Client: The target is a co-chaperone DjlA N-terminal domain-containing protein from Cytophagales, possibly just one domain of it.

Target sequence: MNTRSENSILIKLYYLTASADGRISENEKIFFKAMCEHEEISEDEVESTLPLLMSREEDEVMNECIKDLKTRSKKFQIEAVAWMATIANSDGFMAQEEWQLIYRLYNKEFSLDLSELLLIQKKHMKYCLKFKSMHAA

Starting antibody Fv: VH: EVQLVESGGGLVQPGGSLRLSCAASGFTIRNDIIHWVRQAPGKGLEWVASIFPQVGKTSYADSVKGRFTISADTSKNTAYLQMNSLRAEDTAVYYCARQYVDRYFSRKGLDYWGQGTLVTVSS VL: DIQMTQSPSSLSASVGDRVTITCRASQSIGNYLAWYQQKPGKAPKLLIYSADSLESGVPSRFSGSRSGTDFTLTISSLQPEDFATYYCQQFRSLPLTFGQGTKVEIK

A model of the two together, with the target as the first chain:
């Protein structure tokens, strides 16, 4: 179970990933809902966090998010970046801006084990696709 | 239907004040971002100020900071622009406009605009 | 601040013509770009958001595209009601900024 601070990190990462190219697809929204269910993030936490991010500079949010994520376990860091990669790949492709962001986080900022990251991303993808099929219209 | 109706424009001398109103219907202004955008005669569009009432966040163009104040009264579903220390270059049609915000950070441009209200600053 | 440079400032065209208007951002804005139509004495009307997404109720002859920081509004077959001034606008960050406008006139 995540702390409220960890939930805030995941919501910030969604915001940064989804806004990287200026388009939020319906699949990205569905995968975000799936992440929130999986991580037990309440609608109140989303509603109290996302609107505030819209009024801030993206670089400011990014730097804050990296700082906070550095204080978390390696396990949480891998889970968080795997969620970003899963959501960004919700349509079966990833925009250049999204790929560059994910590469920066897993490789440059946190030196995450790529094999473990890809394994967790595969698990998250399976969860999201099942969630999507169960919540179709 | 979504509507925005501006009022409060008029003729004012330099250094004077006006208060513009933006009455909204068909949606709740608390949940969206309200912008003021102005257009000087024969000129293009210039953003002036915005308010996101849900979080109480306001923002201003550098040209109006310290002189203009945007606010909202969610009980009246109305946004306001208090304009003080008016200058000739503030002469414009003032529009209020909505920026829709969904729960998952999907944004559009300014999808609904009022008809505009004219402010003329002249001695 | 992000500057939006729009061209041409005006153009003359006939009904049925294909019209192309371009807009360049001074820095990366992703797809945070909107196009508006404004007729004399009226408020602007949103046509395109997210660079290429058509707003509800806007005719399909309008389309948008992006290549890097260059954005294009296309009217595939100009109609009499399309004679107006068109603006691009970035909404990535504050201050919101608009292009200078493109007036489309009857030839």
């Amino acid at each position: 179970m995540n702390t409220r601070s960890e939930n805030s990190i995941l919501i910030k990462l969604y915001y940064l990933t989804a806004s990287a190219d200026g388009r939020i697809s319906e699949n990205e929204k569905i995968f975000f809902k799936a992440m929130c269910e999986h991580e037990e993030i309440s609608e109140d936490e989303v509603e109290s966090t996302l609107p505030l991010l819209m009024s801030r500079e993206e670089d400011e949010v990014m730097n804050e998010c990296i700082k906070d994520l550095k204080t978390r376990s390696k396990k949480f860091q891998i889970e968080a970046v795997a969620w970003m990669a899963t959501i960004a790949n919700s349509d079966g492709f990833m925009a250049q801006e999204e790929w560059q962001l994910i590469y920066r986080l897993y490789n440059k900022e946190f030196s995450l084990d790529l094999s473990e990251l890809l394994l967790i991303q595969k698990k998250h993808m399976k969860y999201c696709l099942k969630f999507k099929s169960m919540h179709a219209a | 239907e979504v509507q925005l109706v501006e009022s409060g424009g008029g003729l004012v001398q330099p250094g004077g004040s006006l208060r513009l109103s933006c009455a909204a219907s068909g949606f709740t202004i608390r949940n969206d971002i309200i912008h003021w955008v102005r257009q000087a005669p024969g000129k293009g569009l210039e953003w002036v100020a915005s308010i996101f009432p849900q979080v109480g966040k306001t923002s201003y163009a550098d040209s109006v900071k310290g002189r203009f104040t945007i606010s909202a009264d969610t009980s009246k579903n109305t946004a306001y622009l208090q304009m003080n220390s008016l200058r000739a270059e503030d002469t414009a049609v003032y529009y209020c406009a909505r920026q829709y915000v969904d729960r998952y950070f999907s944004r559009k441009g300014l999808d609904y605009w009022g008809q505009g209200t004219l402010v003329t600053v002249s001695s | 601040d992000i500057q939006m440079t729009q061209s041409p400032s005006s153009l003359s065209a006939s009904v049925g013509d294909r019209v192309t208007i371009t807009c360049r951002a001074s820095q990366s804005i992703g797809n945070y770009l909107a196009w508006y139509q404004q007729k004399p004495g009226k408020a602007p009307k949103l046509l395109i958001y997210s660079a290429d997404s058509l707003e509800s109720g806007v005719p399909s002859r309008f389309s948008g595209s992006r290549s890097g920081t260059d954005f294009t509004l296309t009217i595939s077959s100009l109609q009499p009601e399309d004679f107006a001034t068109y603006y691009c606008q970035q909404f990535r960050s504050l201050p919101l900024t608009f292009g200078q406008g493109t007036k489309v006139e009857i030839k």

How does the antibody sit?

Consultant: The structures and binding changes here are all computed, not measured. HC and LC mark the antibody's heavy and light chains, and numbering is sequential along each chain.

HC CDR3 lies against target helices, with HC Tyr104 on target Lys29, Phe32 and Lys33, and HC Phe105 on target Tyr15, Leu50 and Met54. HC CDR2 covers target Pro51, Leu52 and Ser55. The LC meets the target loop around Asp21 and Arg23.

Client: The first variant has isoleucine in place of HC Val55, arginine in place of HC Tyr104 and glycine in place of LC Ser93. What happens?

Consultant: The valine touches target Pro51 and Leu52, the tyrosine adds a backbone hydrogen bond with target Tyr14 to its packing, and the serine grazes target Glu57. Computed binding goes down sharply, and no reliable pose emerges. Arginine between two target lysines may be repelled, but that edit is not isolated.

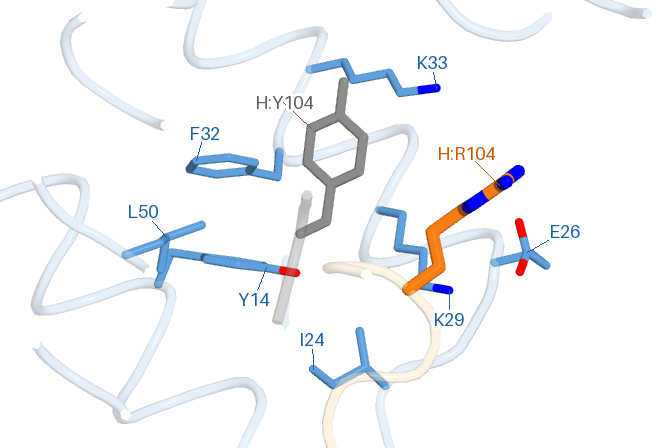
Arginine (orange) in place of HC Tyr104 (gray), laid onto the earlier pose, with target residues including Lys29, Phe32 and Lys33 in blue. The close-ups each come from a single predicted structure, whose polar contacts are dashed; some don't hold up in repeat predictions, and the text doesn't count them.

Client: What about only isoleucine in place of HC Tyr104, on that same patch?

Consultant: It is predicted to be severely damaging. The model cannot place the antibody with confidence. A flat ring probably suits target Phe32 and the lysines' hydrocarbon stems better than a short, branched chain.

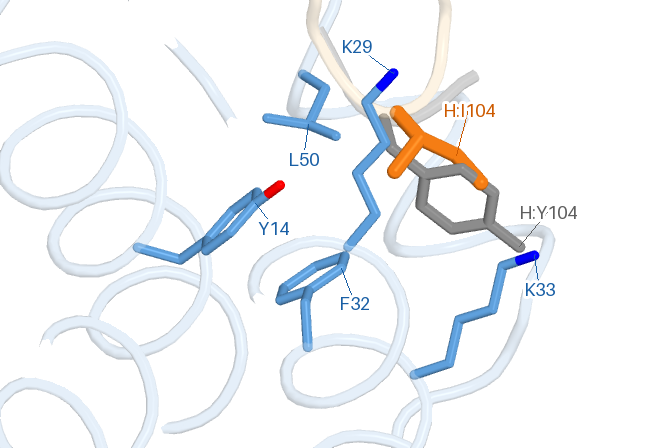
Isoleucine in place of HC Tyr104, near target Lys29, Phe32 and Lys33.

Client: And arginine in place of HC Val101, aspartate in place of LC Gly30 and tryptophan in place of LC Tyr32?

Consultant: The valine rests on target Met54, the glycine brushes target Asp21, and the tyrosine lies on target Ser19 and Gly22. This variant comes out far behind in the prediction, with no dependable structure. Crowding or repulsion between the aspartates could contribute.

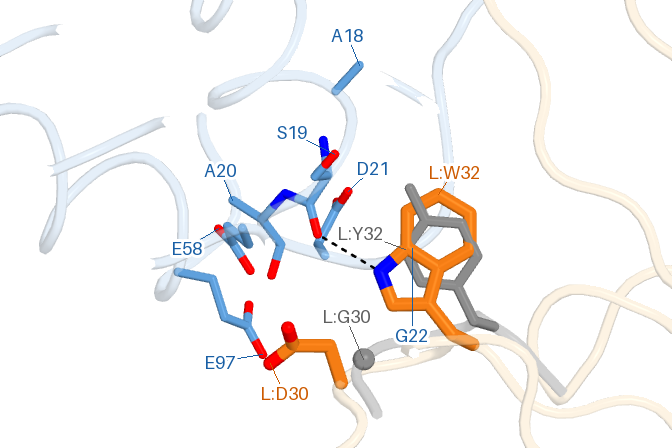
Tryptophan in place of LC Tyr32 and aspartate in place of LC Gly30, near target Ser19, Asp21 and Gly22.

Client: How about tyrosine in place of HC Val101, leucine in place of LC Tyr32 and methionine in place of LC Arg92?

Consultant: The first two sit as just described, and the arginine forms a salt bridge with target Glu58. Computed binding goes down steeply. The pose is uncertain, though methionine cannot keep that charge pair, which may be part of the cost.

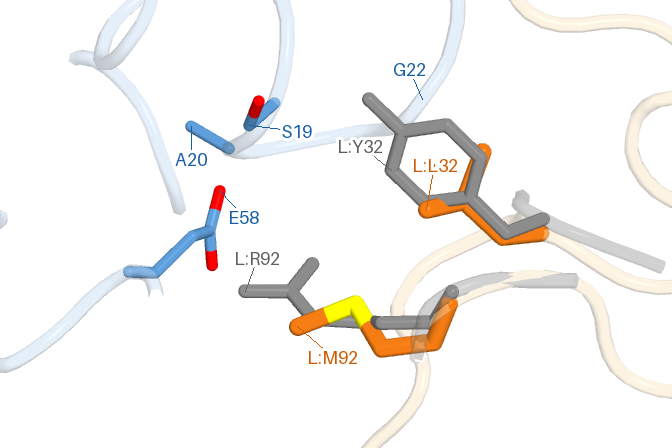
Leucine in place of LC Tyr32 and methionine in place of LC Arg92, near target Ser19, Gly22 and Glu58.

Client: What does arginine in place of LC Tyr32, the ring on target Ser19 and Gly22, do alone?

Consultant: It comes out behind in the prediction. Arginine touches both residues, hydrogen-bonds to target Ser19 and pairs with target Glu58, so the contacts do not explain the loss. Perhaps immobilizing a flexible, charged chain and stripping its water costs more than those bonds return.

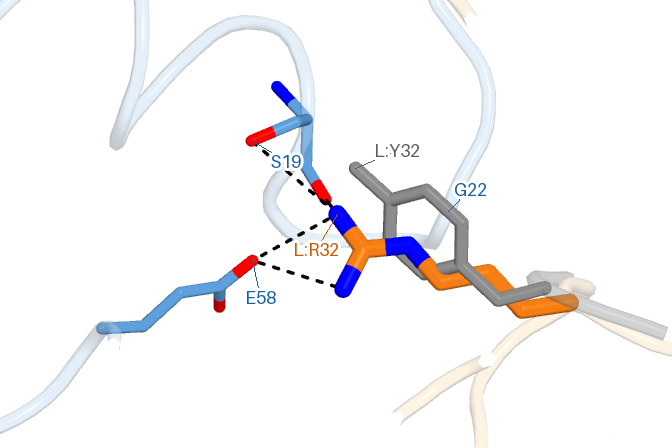
Arginine in place of LC Tyr32, with target Ser19, Gly22 and Glu58.

Client: And lysine in place of LC Gly30, which only skims target Asp21?

Consultant: Computed binding goes up, and this becomes the running best. The lysine lies along target Ala20, Asp21 and Gly22, hydrogen-bonds to the alanine's backbone and forms a salt bridge with target Glu58. LC Asn31 also gains contact with target Arg23. A long, positive side chain seems to suit this acidic neighborhood.

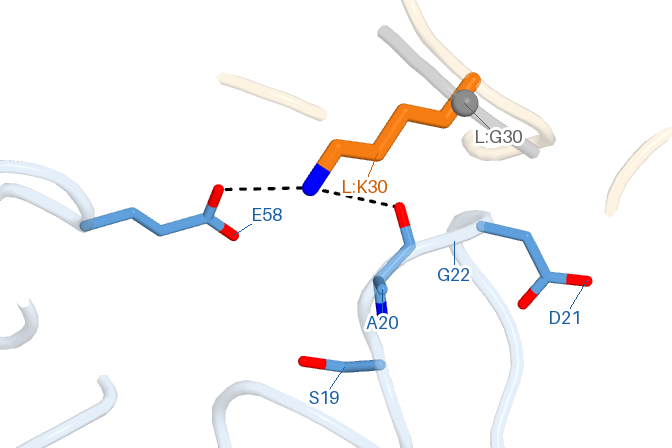
Lysine in place of LC Gly30, with target Ala20, Asp21 and Glu58.

Client: Keeping that, what about methionine in place of HC Phe52, phenylalanine in place of HC Tyr104 and tyrosine in place of LC Asn31?

Consultant: Here HC Phe52 touches target Met54, HC Tyr104 lies on its usual patch, and LC Asn31 hydrogen-bonds to target Asp21 and Arg23. The combination is predicted to be damaging. The methionine adds target Ser55 and the phenylalanine keeps the packing, but the new tyrosine loses a hydrogen bond to target Asp21. HC Val55 also leaves target Pro51, and LC Ser50 loses its bond to target Arg23. These losses may outweigh the gains.

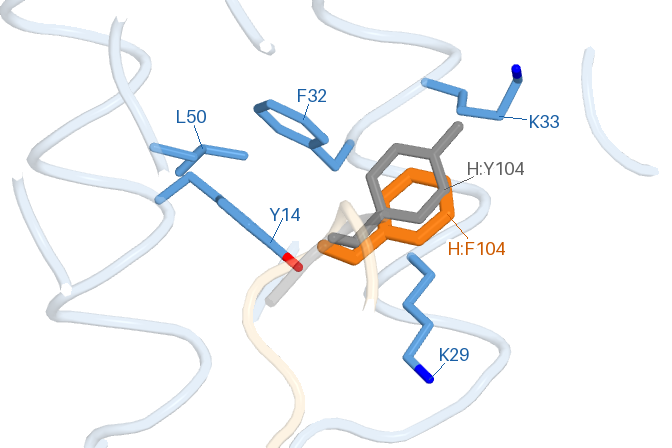
Phenylalanine in place of HC Tyr104, with target Tyr14, Lys29, Phe32 and Lys33.

Client: Suppose methionine in place of HC Phe52 and phenylalanine in place of HC Tyr104 come with glycine in place of HC Phe105?

Consultant: The first two start as before, and HC Phe105 presses on target Leu50, Pro51 and Met54. This variant comes out ahead in the prediction, and all three edits join the running best. HC Met52 touches target Met54 and Ser55, HC Phe104 bonds through its backbone to target Tyr14, and the glycine makes only faint contact. Removing a ring may let CDR3 settle better, although no edit can take sole credit.

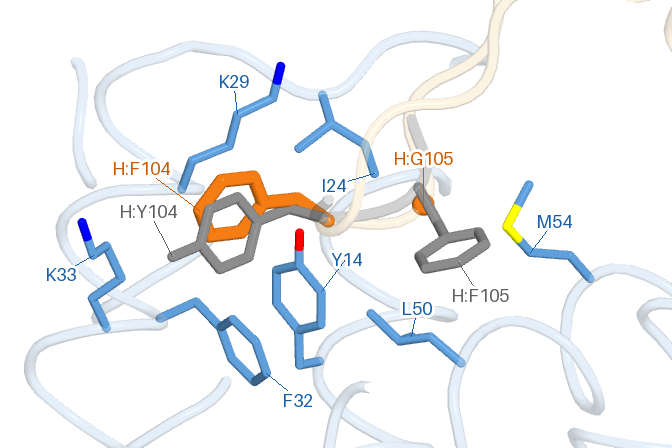
Phenylalanine in place of HC Tyr104 and glycine in place of HC Phe105, with target Phe32, Leu50 and Met54.

Client: What about phenylalanine in place of HC Met52, tyrosine in place of HC Asp102 and tyrosine in place of HC Phe104?

Consultant: That reverses two of those edits and replaces an aspartate paired with target Lys29. Computed binding goes down a long way. HC Phe52 shifts to target Pro51 and HC Tyr104 holds its patch, while HC Tyr102 finds no steady partner. The lost salt bridge is a plausible cause, but the reversals may matter too.

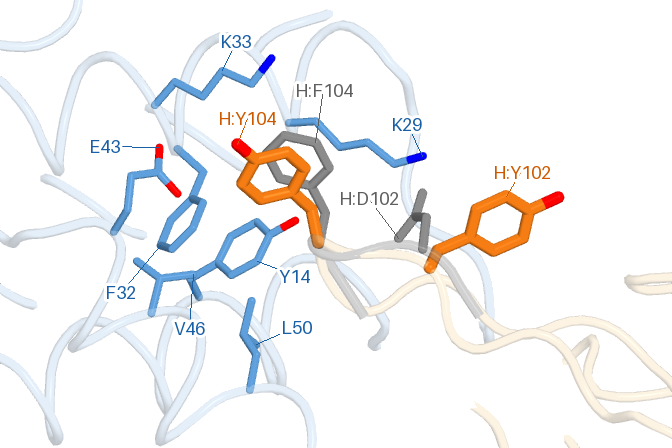
Tyrosines in place of HC Phe104 and HC Asp102, with target Lys29, Phe32 and Lys33.

Client: And isoleucine in place of HC Phe104, which covers target Lys29, Phe32 and Lys33?

Consultant: That is predicted to be damaging. The backbone bond to target Tyr14 survives, but contact with target Lys33 goes, again suggesting that a ring spans this surface better.

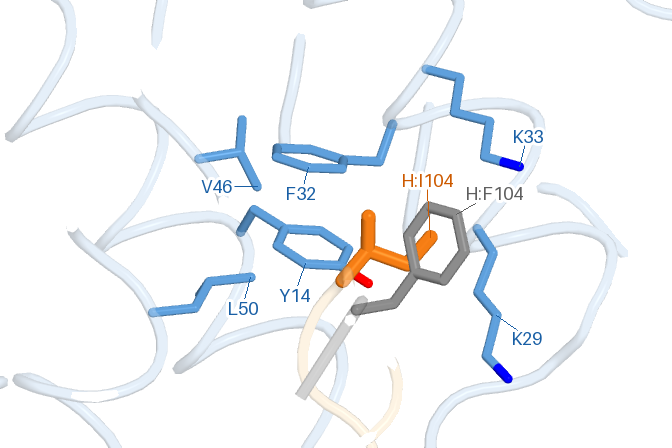
Isoleucine in place of HC Phe104, with target Tyr14, Phe32 and Lys33.

Client: How do tyrosine in place of HC Gly105 and phenylalanine in place of LC Leu33 fare?

Consultant: The glycine grazes target Tyr15, Ile24, Leu50 and Met54, and the leucine has no steady target contact. The pair comes out far behind in the prediction. The tyrosine lies on target Leu50, Pro51 and Met54, while LC Phe33 stays off the target. Added contact does not explain a loss, though bulk here might strain CDR3.

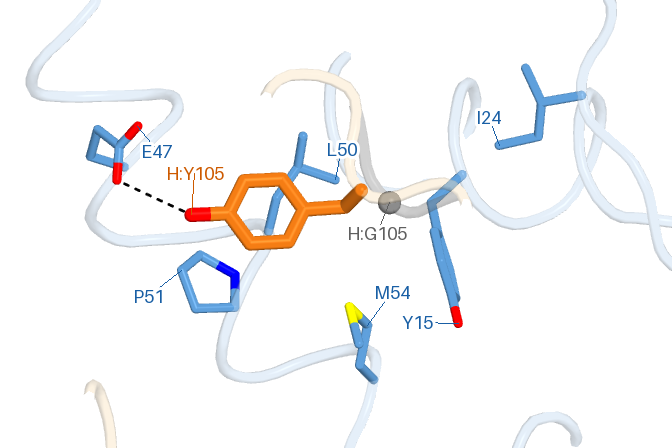
Tyrosine in place of HC Gly105, with target Leu50, Pro51 and Met54.

Client: What of glutamate in place of HC Gly105, glycine in place of LC Ser50 and glutamate in place of LC Ser53?

Consultant: HC Gly105 has those same light contacts, LC Ser50 bonds through its backbone to target Arg23, and LC Ser53 just reaches that arginine. The set is predicted to be heavily damaging and yields no trustworthy pose. One possible cost is a charge pushed against a largely hydrophobic patch.

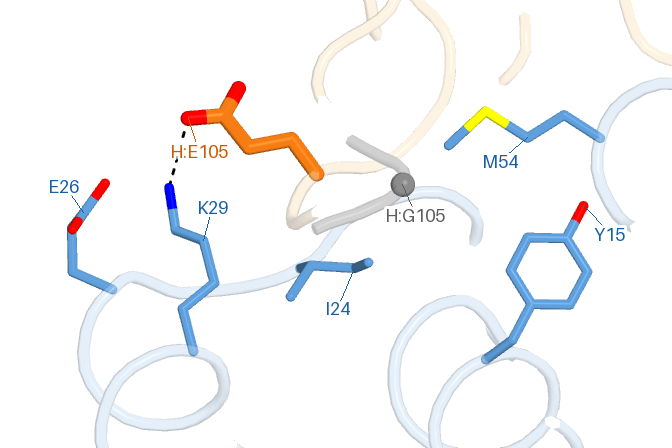
Glutamate in place of HC Gly105, near target Tyr15, Ile24 and Met54.

Client: And only glutamate in place of HC Val101, which rests on target Met54?

Consultant: Computed binding goes down. Glutamate still touches the methionine, but a carboxylate is probably a poorer partner than valine for that nonpolar side chain.

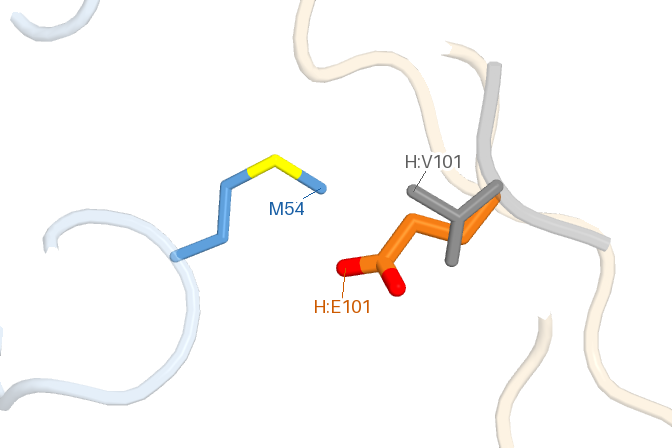
Glutamate in place of HC Val101, with target Met54.

Client: What about asparagine in place of HC Arg103?

Consultant: The arginine pairs with target Glu43 and Glu47 in the starting design, but in the running best it sits near the like-charged target Lys33. The edit is predicted to be tolerated, with about no change, and is not carried forward. Asparagine only brushes target Val46 and Leu50. Relief from repulsion may offset lost attraction to the acidic residues.

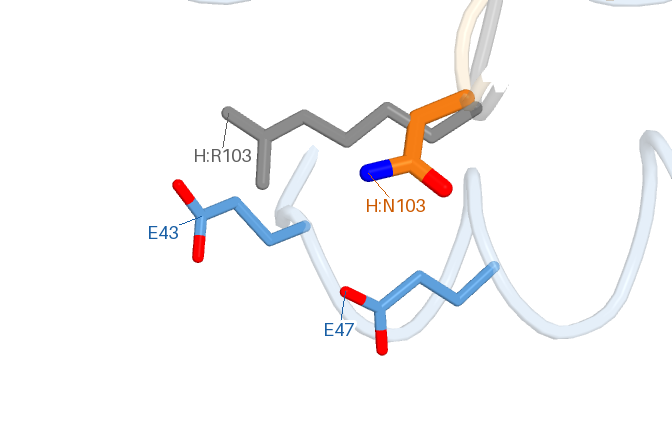
Asparagine in place of HC Arg103, with target Glu43 and Glu47.

Client: And tyrosine in place of LC Asn31 with phenylalanine in place of LC Leu33?

Consultant: The asparagine hydrogen-bonds to target Asp21 and Arg23, while the leucine makes no lasting contact. The pair is predicted to be advantageous and enters the running best. The tyrosine keeps the backbone-to-backbone bond with target Asp21, gives up the other hydrogen bonds and lies across target Asp21, Gly22 and Arg23. LC Phe33 remains off the target but might support CDR1 from within. Each edit also appears in a losing variant, so the benefit may depend on their pairing or on the surrounding sequence.

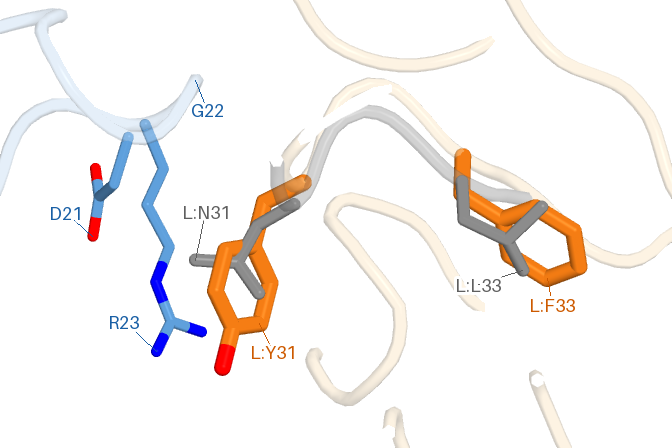
Tyrosine in place of LC Asn31 and phenylalanine in place of LC Leu33, with target Asp21, Gly22 and Arg23.

Client: How about valine in place of HC Phe104, phenylalanine in place of HC Gly105 and tryptophan in place of LC Ser50?

Consultant: HC Phe104 covers target Lys29, Phe32 and Lys33, the glycine has its faint contacts, and the serine now rests against target Arg23. Computed binding goes down sharply. The valine and tryptophan keep their predecessors' partners, and HC Phe105 presses on target Leu50, Pro51 and Met54. Elsewhere, HC Lys57 loses a hydrogen bond to the backbone of target Ser55, and LC Tyr31 leaves target Gly22. Losing the ring at HC 104 and restoring bulk at HC 105 may both contribute, but the three edits cannot be separated.

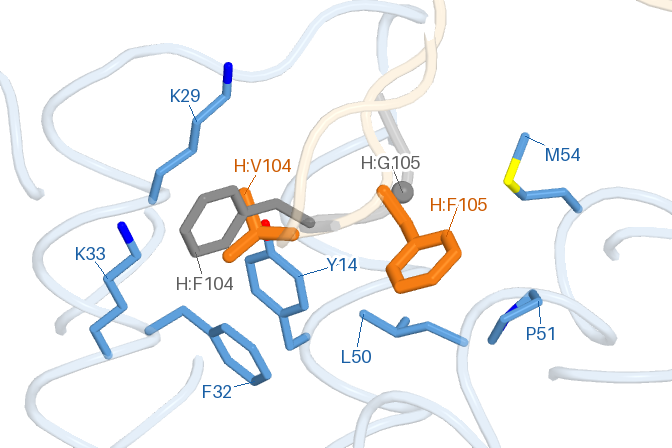
Valine in place of HC Phe104 and phenylalanine in place of HC Gly105, with target Phe32, Leu50, Pro51 and Met54.

Client: Which design is best overall?

Consultant: The one carrying HC Met52, Phe104 and Gly105 with LC Lys30, Tyr31 and Phe33. It comes out far ahead of the start in the prediction, with a confidently modelled interface.

Its sequence: VH: EVQLVESGGGLVQPGGSLRLSCAASGFTIRNDIIHWVRQAPGKGLEWVASIMPQVGKTSYADSVKGRFTISADTSKNTAYLQMNSLRAEDTAVYYCARQYVDRFGSRKGLDYWGQGTLVTVSS VL: DIQMTQSPSSLSASVGDRVTITCRASQSIKYYFAWYQQKPGKAPKLLIYSADSLESGVPSRFSGSRSGTDFTLTISSLQPEDFATYYCQQFRSLPLTFGQGTKVEIK

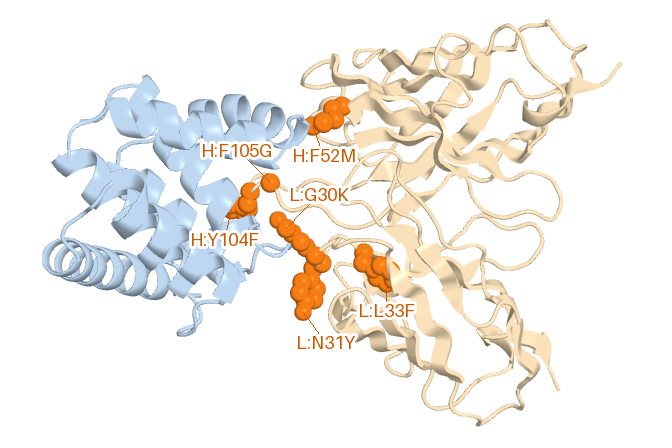
The whole final complex, with the target pale blue, the antibody pale orange and side chains that differ from the start as orange spheres.

Client: So what does this target want from a binder?

Consultant: On the helices, the predictions favor an aromatic ring at HC 104 against target Lys29, Phe32 and Lys33, and nonpolar valine at HC 101 against target Met54. Combined edits suggest, less firmly, glycine at HC 105, methionine at HC 52 and aspartate at HC 102 to pair with target Lys29.

At the target's loop, they favor lysine at LC 30, reaching target Glu58, and tyrosine at LC 32 against target Gly22. Tyrosine at LC 31 is favored together with phenylalanine at LC 33. The best design also keeps salt bridges from LC Arg92 to target Glu58 and from LC Asp52 to target Arg23, though neither is tested alone.

The predictions argue against isoleucine at HC 104, glutamate at HC 101, arginine at LC 32 and probably bulk or charge at HC 105. Extra contacts alone are a poor guide, since several variants add them and still lose computed binding.